Engineer: An exposed tryptophan sits on a strand of our target, the ribosomal silencing factor RsfS from Bacillota.

The target sequence: MKETIDAQVKGILETLYDKKALNILAIPVGDKTVLADWFIVCSGRATPQVKALCDELEDKAAGFGLTLRRREGYAEARWIVLDYGDILVHIFHPEERQYYNMEHLWDTDNGTIRYSEQRDAELR

The starting nanobody: QVQLVESGGGLVQPGGRLRLSCAASGFTGGIVFAQWYRQSPGTERELVAAIVWKVGYSDYGDSVKGRFTISRDNAKTTVYLEMNSLKPEDTATYYCSALRRISTYWGRGTQVTVSS

Predicted starting complex, target first:
């Protein structure tokens, strides 16, 4: 198991976890796509929480040295994409996430951080 | 049953432009990403552009950033690559791909040749 992660990735993961996001993953994708080096994937329980997660991350990201470059999907709040340069954050409504199953495309055994499981185990 | 067909390739002079199309049929929705690759003889396949289908977020490889634009038309289930300021080093076979759940689908490619 890798004992260290990028501090910016960790900061995003902690922000989402503390705001009660569901099923948080960090996936190294730099060898798979030009979209980013990391995908961070999570769900909100419903569209209000999807927006709230996005808002919270936008409020906290400057503290990690991140500048938001682009944002897509906020109004419908079923799949929001936040572009922090080398990191692309995907915030899903649960139905949309189940439908697309996006993480399955590039989720490999090597390098994926299953953060919700990791943190839940640490806090028992 | 699922098909991707590229079109729009051809011969163009340096500084010229082309628009590639990739028509997808047999899909019933659920495309996650669409991507354009290219490959010249003797080189490895290079990913040049990608788009998140649902929301339209896109990005590019460094070699084409600022010159190429990927887009899609959801109603026609079609992906485009608008190529401007073409250079001889852009000469390649261009392939589109569509990523849907656990599967990656490829077209057969279309040739782009940039030459005086």

Analyst: That is target W79, part of a hydrophobic surface with L35, F39, M102, L105 and W106, bordered by charged residues. Every structure and outcome here is computed by a model, not measured. Substitutions are always in the binder, and the residues they touch are the target's.

Engineer: Binder G30 and S58 make backbone hydrogen bonds to target Y99 and R70, while Y57 lies against L35, E72, V81 and L88 and hydrogen-bonds to R70 and D83. Does G30M/Y57R/S58K reduce affinity?

Analyst: Yes, predicted affinity falls sharply. No reliable pose emerges, so repulsion between the new positive charges and target R70 is only a guess.

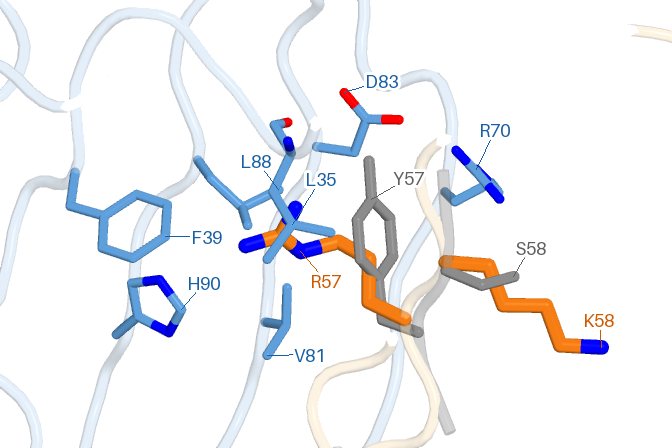
Y57R/S58K overlaid on the earlier pose near target R70 and D83, with old side chains gray, new ones orange and target residues blue. Each close-up shows one of several predicted models, with close polar atoms joined by dashes; the text follows the consensus of the predictions, so the two can differ.

Engineer: Binder R100 grazes target L105, and R101 grazes Y100, N101 and L105. Should I prioritize R100G/R101D?

Analyst: No, predicted binding falls. G100 still brushes target L105, and D101 has no steady partner. Such faint contacts don't explain the drop.

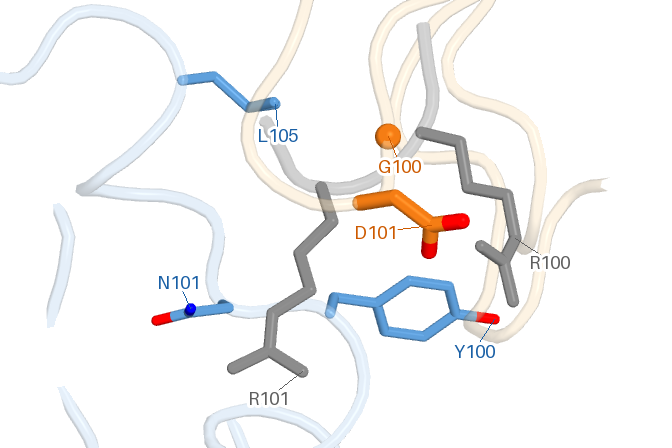
R100G/R101D beside target Y100, N101 and L105.

Engineer: Binder K54 touches target W79 and pairs with E96, Y57 covers the R70 patch, and I102 meets H104. Would K54F/Y57I/I102G hurt?

Analyst: No real effect is predicted, so the starting design stays the running best. F54 keeps W79 without the salt bridge, and I57 keeps R70, E72 and V81 without hydrogen bonds. New links may compensate, including G102's backbone bond to target H104 and binder D59's salt bridge to R69.

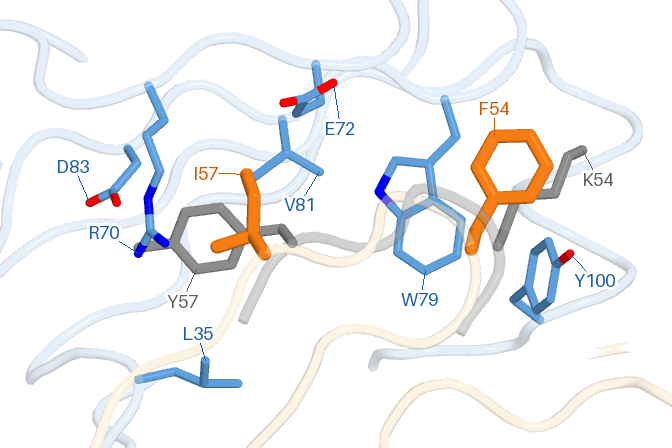
K54F/Y57I near target R70, W79 and V81.

Engineer: Say whether Y57M/S103N hurts or helps. It replaces that same tyrosine and a serine skimming target L105.

Analyst: It helps in the prediction and becomes the running best. M57 lies against target R70, E72, V81, D83 and L88, while N103 has no steady contact. Binder V32 gains W79, and Q35 bonds to K32's backbone. The tyrosine's hydrogen bonds seem dispensable, though neither substitution is isolated.

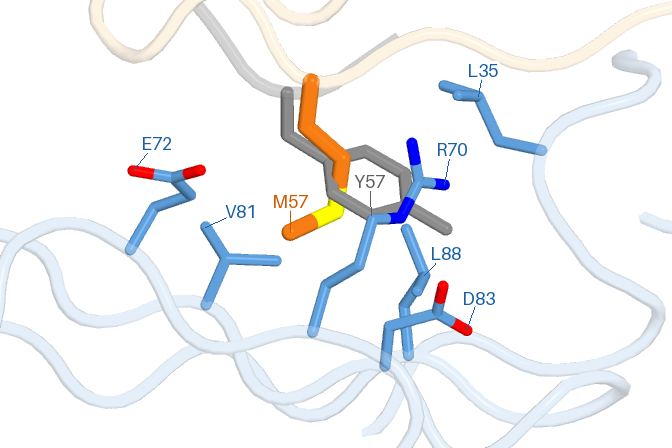
Y57M among target R70, E72, V81 and D83.

Engineer: Binder L99 rests on target L105 and W106, and R101 now bonds to Y99's backbone. Does L99F/R101Q reduce affinity?

Analyst: Yes, modelled affinity decreases. F99 keeps the same partners, but Q101 only brushes the target, so the lost hydrogen bond may be responsible.

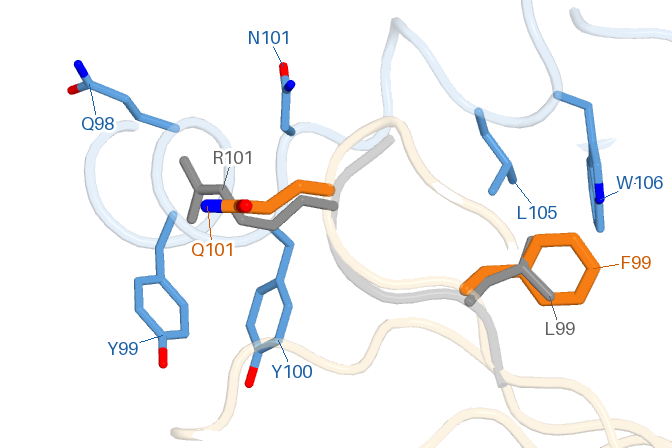
L99F/R101Q near target Y99, L105 and W106.

Engineer: Binder G30 bonds to target Y99, M57 covers the V81 patch, and D59 touches L35 and pairs with R69. Should I prioritize G30V/M57Y/D59M?

Analyst: No, expected binding drops steeply, with no trustworthy pose. Tyrosine is tolerated at 57 in the starting design, which points toward losing glycine's flexibility or aspartate's charge.

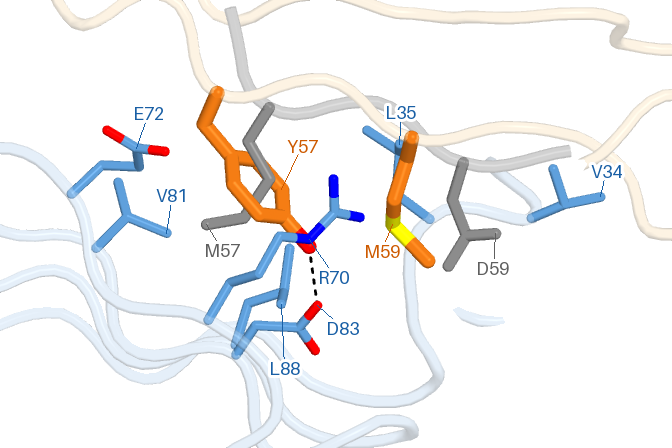
M57Y/D59M near target L35, R70 and V81.

Engineer: Would G30V/S58T/D59Y hurt? The old residues hold target Y99, R70 and R69, respectively.

Analyst: Yes, it's predicted to hurt badly, and the model cannot place the binder confidently. Positions 30 and 59 again change together, so their effects remain entangled.

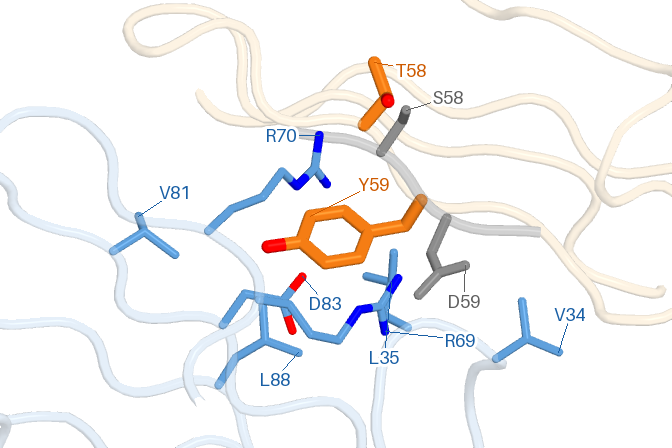
S58T/D59Y beside target L35, R69 and R70.

Engineer: Binder V52 sits against target L35 and W79, and D59 pairs with R69. Say whether V52W/D59T hurts or helps.

Analyst: It hurts predicted binding greatly. Without a dependable pose, I can only suggest that tryptophan is too bulky or that neutral threonine gives up a useful salt bridge.

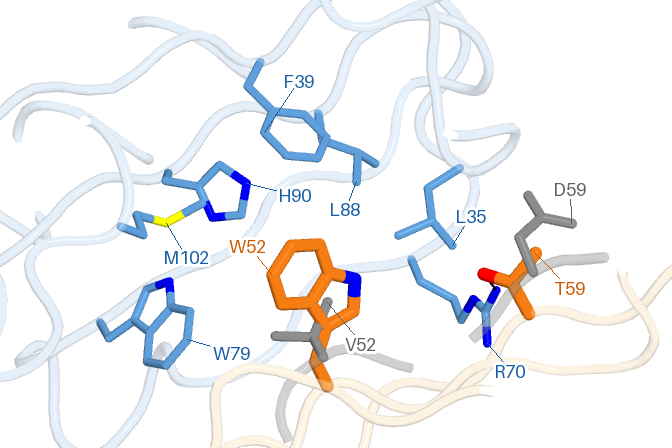
V52W/D59T near target L35, R70 and W79.

Engineer: Binder F33 contacts target L35, F39, M102, L105 and W106, A50 touches L35, and M57 covers V81 and its neighbors. Does F33L/A50M/M57W reduce affinity?

Analyst: Yes, computed affinity plunges, leaving no credible pose. Larger side chains at 50 and 57 may crowd the interface, but F33L could contribute too.

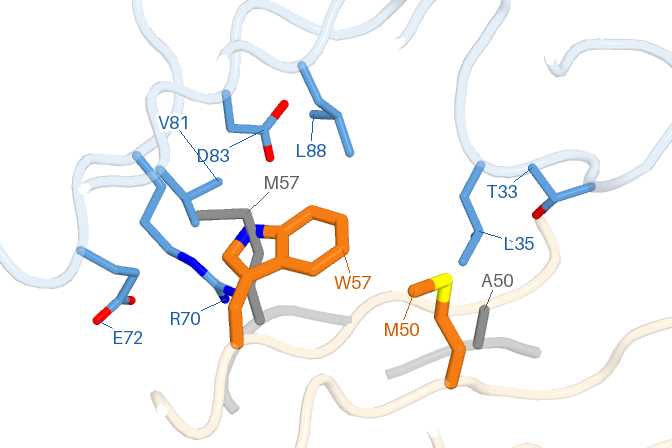
A50M/M57W near target L35, R70 and V81.

Engineer: Binder V32 touches target W79, Y100 and L105, while Q35 hydrogen-bonds to T33 and K32's backbone. Should I prioritize V32L/Q35I?

Analyst: No, predicted binding is far weaker. L32 adds target M102, but I35 merely grazes K32. Isoleucine's side chain cannot replace glutamine's hydrogen bonds, a likely cost, and extra bulk at 32 may be another.

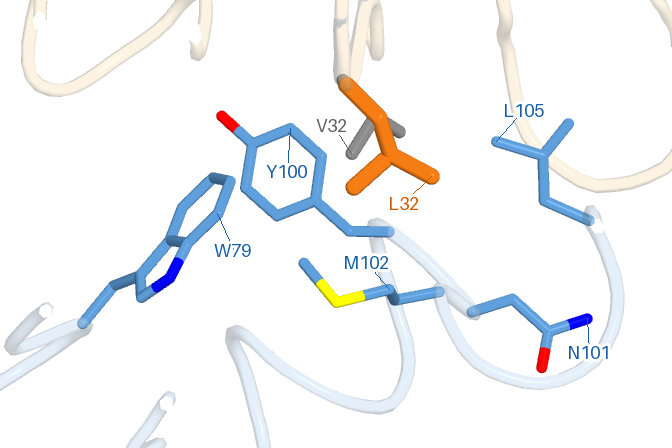
V32L among target W79, Y100, M102 and L105.

Engineer: Binder G30 has its backbone bond to target Y99, and I31 hardly reaches Y100. Would G30Q/I31Y hurt?

Analyst: Yes, it's predicted to hurt. Q30 bonds to target Y100 instead, Y31 stays marginal, and binder V32 loses W79. Glycine may permit a loop shape that suits this edge.

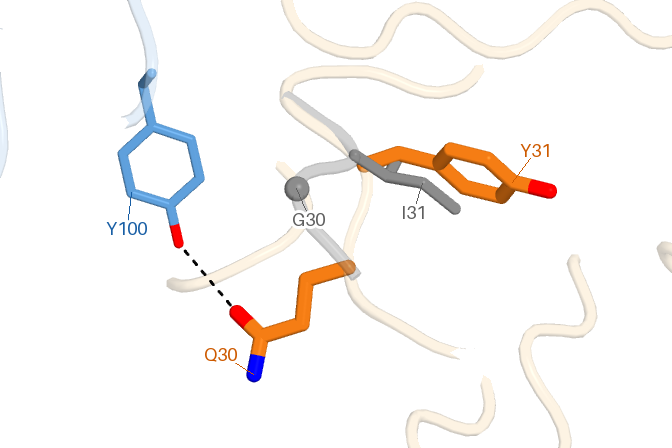
G30Q/I31Y beside target Y100, with the old binder overlaid on the new pose.

Engineer: Binder V32 meets target W79, Y100 and L105, M57 lies against the R70 patch, and D59 pairs with R69. Does V32Y/M57R/D59Y hurt or help?

Analyst: It hurts severely in the model, with no reliable pose. Adding positive charge and removing negative charge near two target arginines is plausibly unfavorable, as is a large ring at 32.

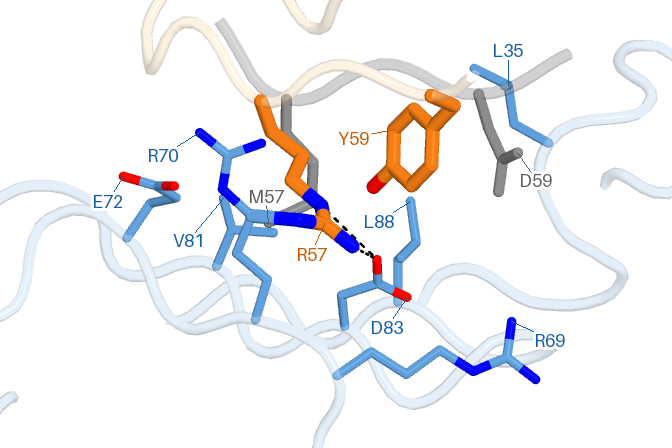
M57R/D59Y near target R69, R70 and D83.

Engineer: Binder V52 contacts target L35 and W79, and T104 skims W106. Does V52I/T104E reduce affinity?

Analyst: No, predicted affinity increases, making this the running best. I52 keeps both partners and reaches target V81, although binder V32 loses W79. E104 has no steady contact. One extra carbon at 52 may fill a hydrophobic gap, but the added charge could also matter.

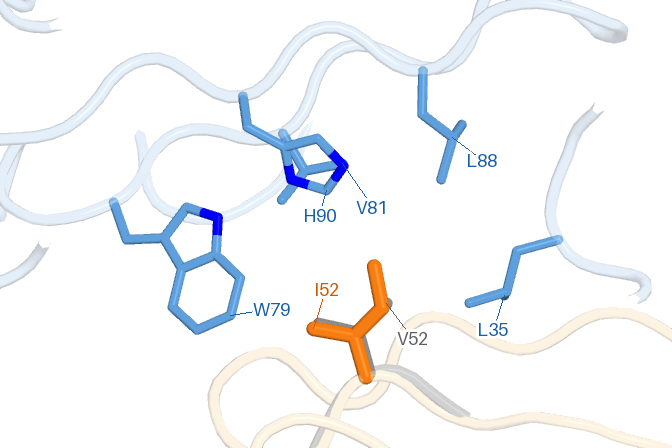
V52I among target L35, W79 and V81.

Engineer: Binder V32 now touches target Y100, M102 and L105, I52 spans L35, W79 and V81, and N103 grazes L105. Should I prioritize V32F/I52M/N103D?

Analyst: No, modelled binding falls a long way. F32 adds target F39 and W79, M52 trades W79 for L88, and D103 has no stable partner. Binder F33 loses L35, F39 and M102, suggesting that the new ring displaces its neighbor.

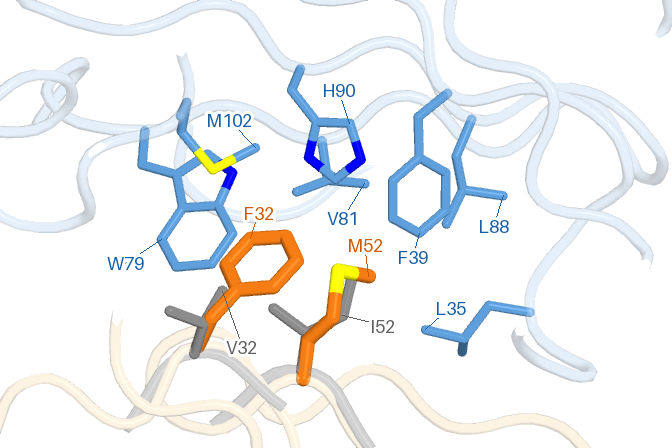
V32F/I52M near target L35, F39, W79 and M102.

Engineer: Would V32A/F33I/I102G hurt? Binder V32 and F33 share the hydrophobic surface around target M102 and L105, while I102 only brushes N101, H104 and L105.

Analyst: No, it's predicted to help, and it becomes the running best. A32 contacts target W79, Y100 and M102, I33 keeps L35, F39, M102 and W106, and G102 stays peripheral. Binder R101 gains packing against Y99 and a backbone bond to Y100, and D59 reaches V34. Together, the smaller side chains may let the loops settle closer.

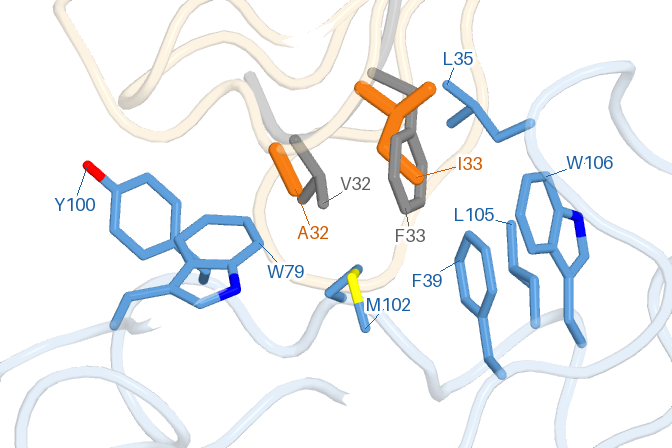
V32A/F33I among target F39, W79, M102 and W106.

Engineer: With binder I33 on that hydrophobic surface and R101 bonded to target Y99 and Y100, say whether I33P/R101G hurts or helps.

Analyst: It hurts predicted binding heavily. P33 loses target L35 and F39, and G101 loses the hydrogen bonds. Binder A32 also loses M102, and K54 a salt bridge to E76. Proline may distort one loop while glycine loosens the other.

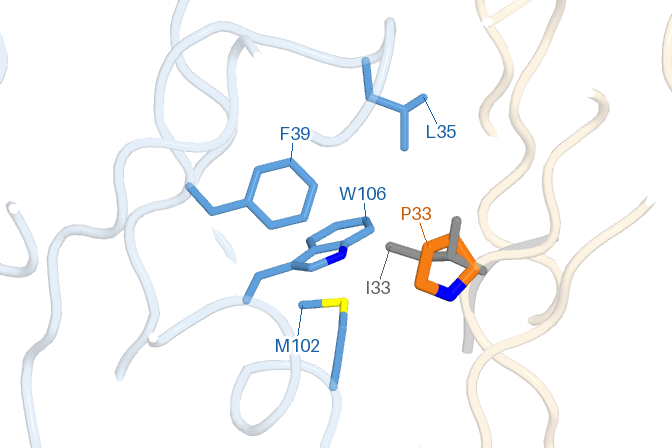
I33P near target L35, F39, M102 and W106.

Engineer: Which design comes out best overall?

Analyst: The one carrying V32A/F33I/V52I/Y57M/I102G/S103N/T104E. It has a confidently modelled interface and is predicted to bind far better than the start.

Its sequence: QVQLVESGGGLVQPGGRLRLSCAASGFTGGIAIAQWYRQSPGTERELVAAIIWKVGMSDYGDSVKGRFTISRDNAKTTVYLEMNSLKPEDTATYYCSALRRGNEYWGRGTQVTVSS

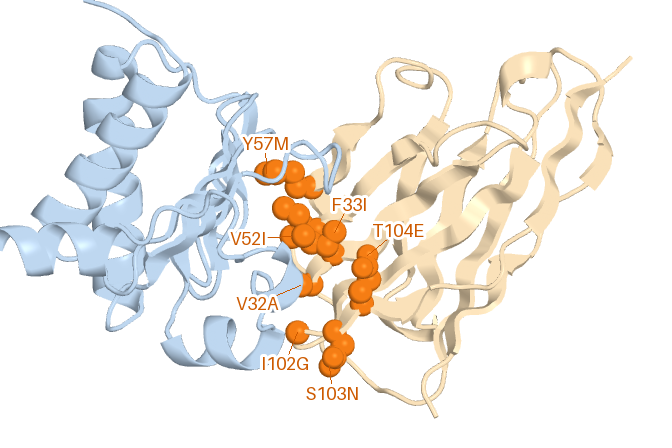
The whole complex, with the target pale blue, the binder pale orange and changed side chains as orange spheres.

Engineer: What does this target want from a binder?

Analyst: The predictions favor modestly sized hydrophobic side chains in the center: alanine at binder position 32, isoleucine at 33 against target L35, F39, M102 and W106, isoleucine at 52 against W79 and V81, and flexible methionine at 57.

Around that center, they favor keeping polar anchors. Binder G30 and R101 bond to the target's Y99 and Y100 edge, Q35 and Y37 to its K32 and T33 loop, and S58's backbone to R70. Acidic D59 pairs with target R69 and R70. Binder K54 pairs with E76 and E96, though it appears more replaceable.

They disfavor bulky residues at 32 and 52, proline at 33, arginine at 57, and replacing G30, Q35, D59 or R101. Because the substitutions come in groups, each preference remains an inference.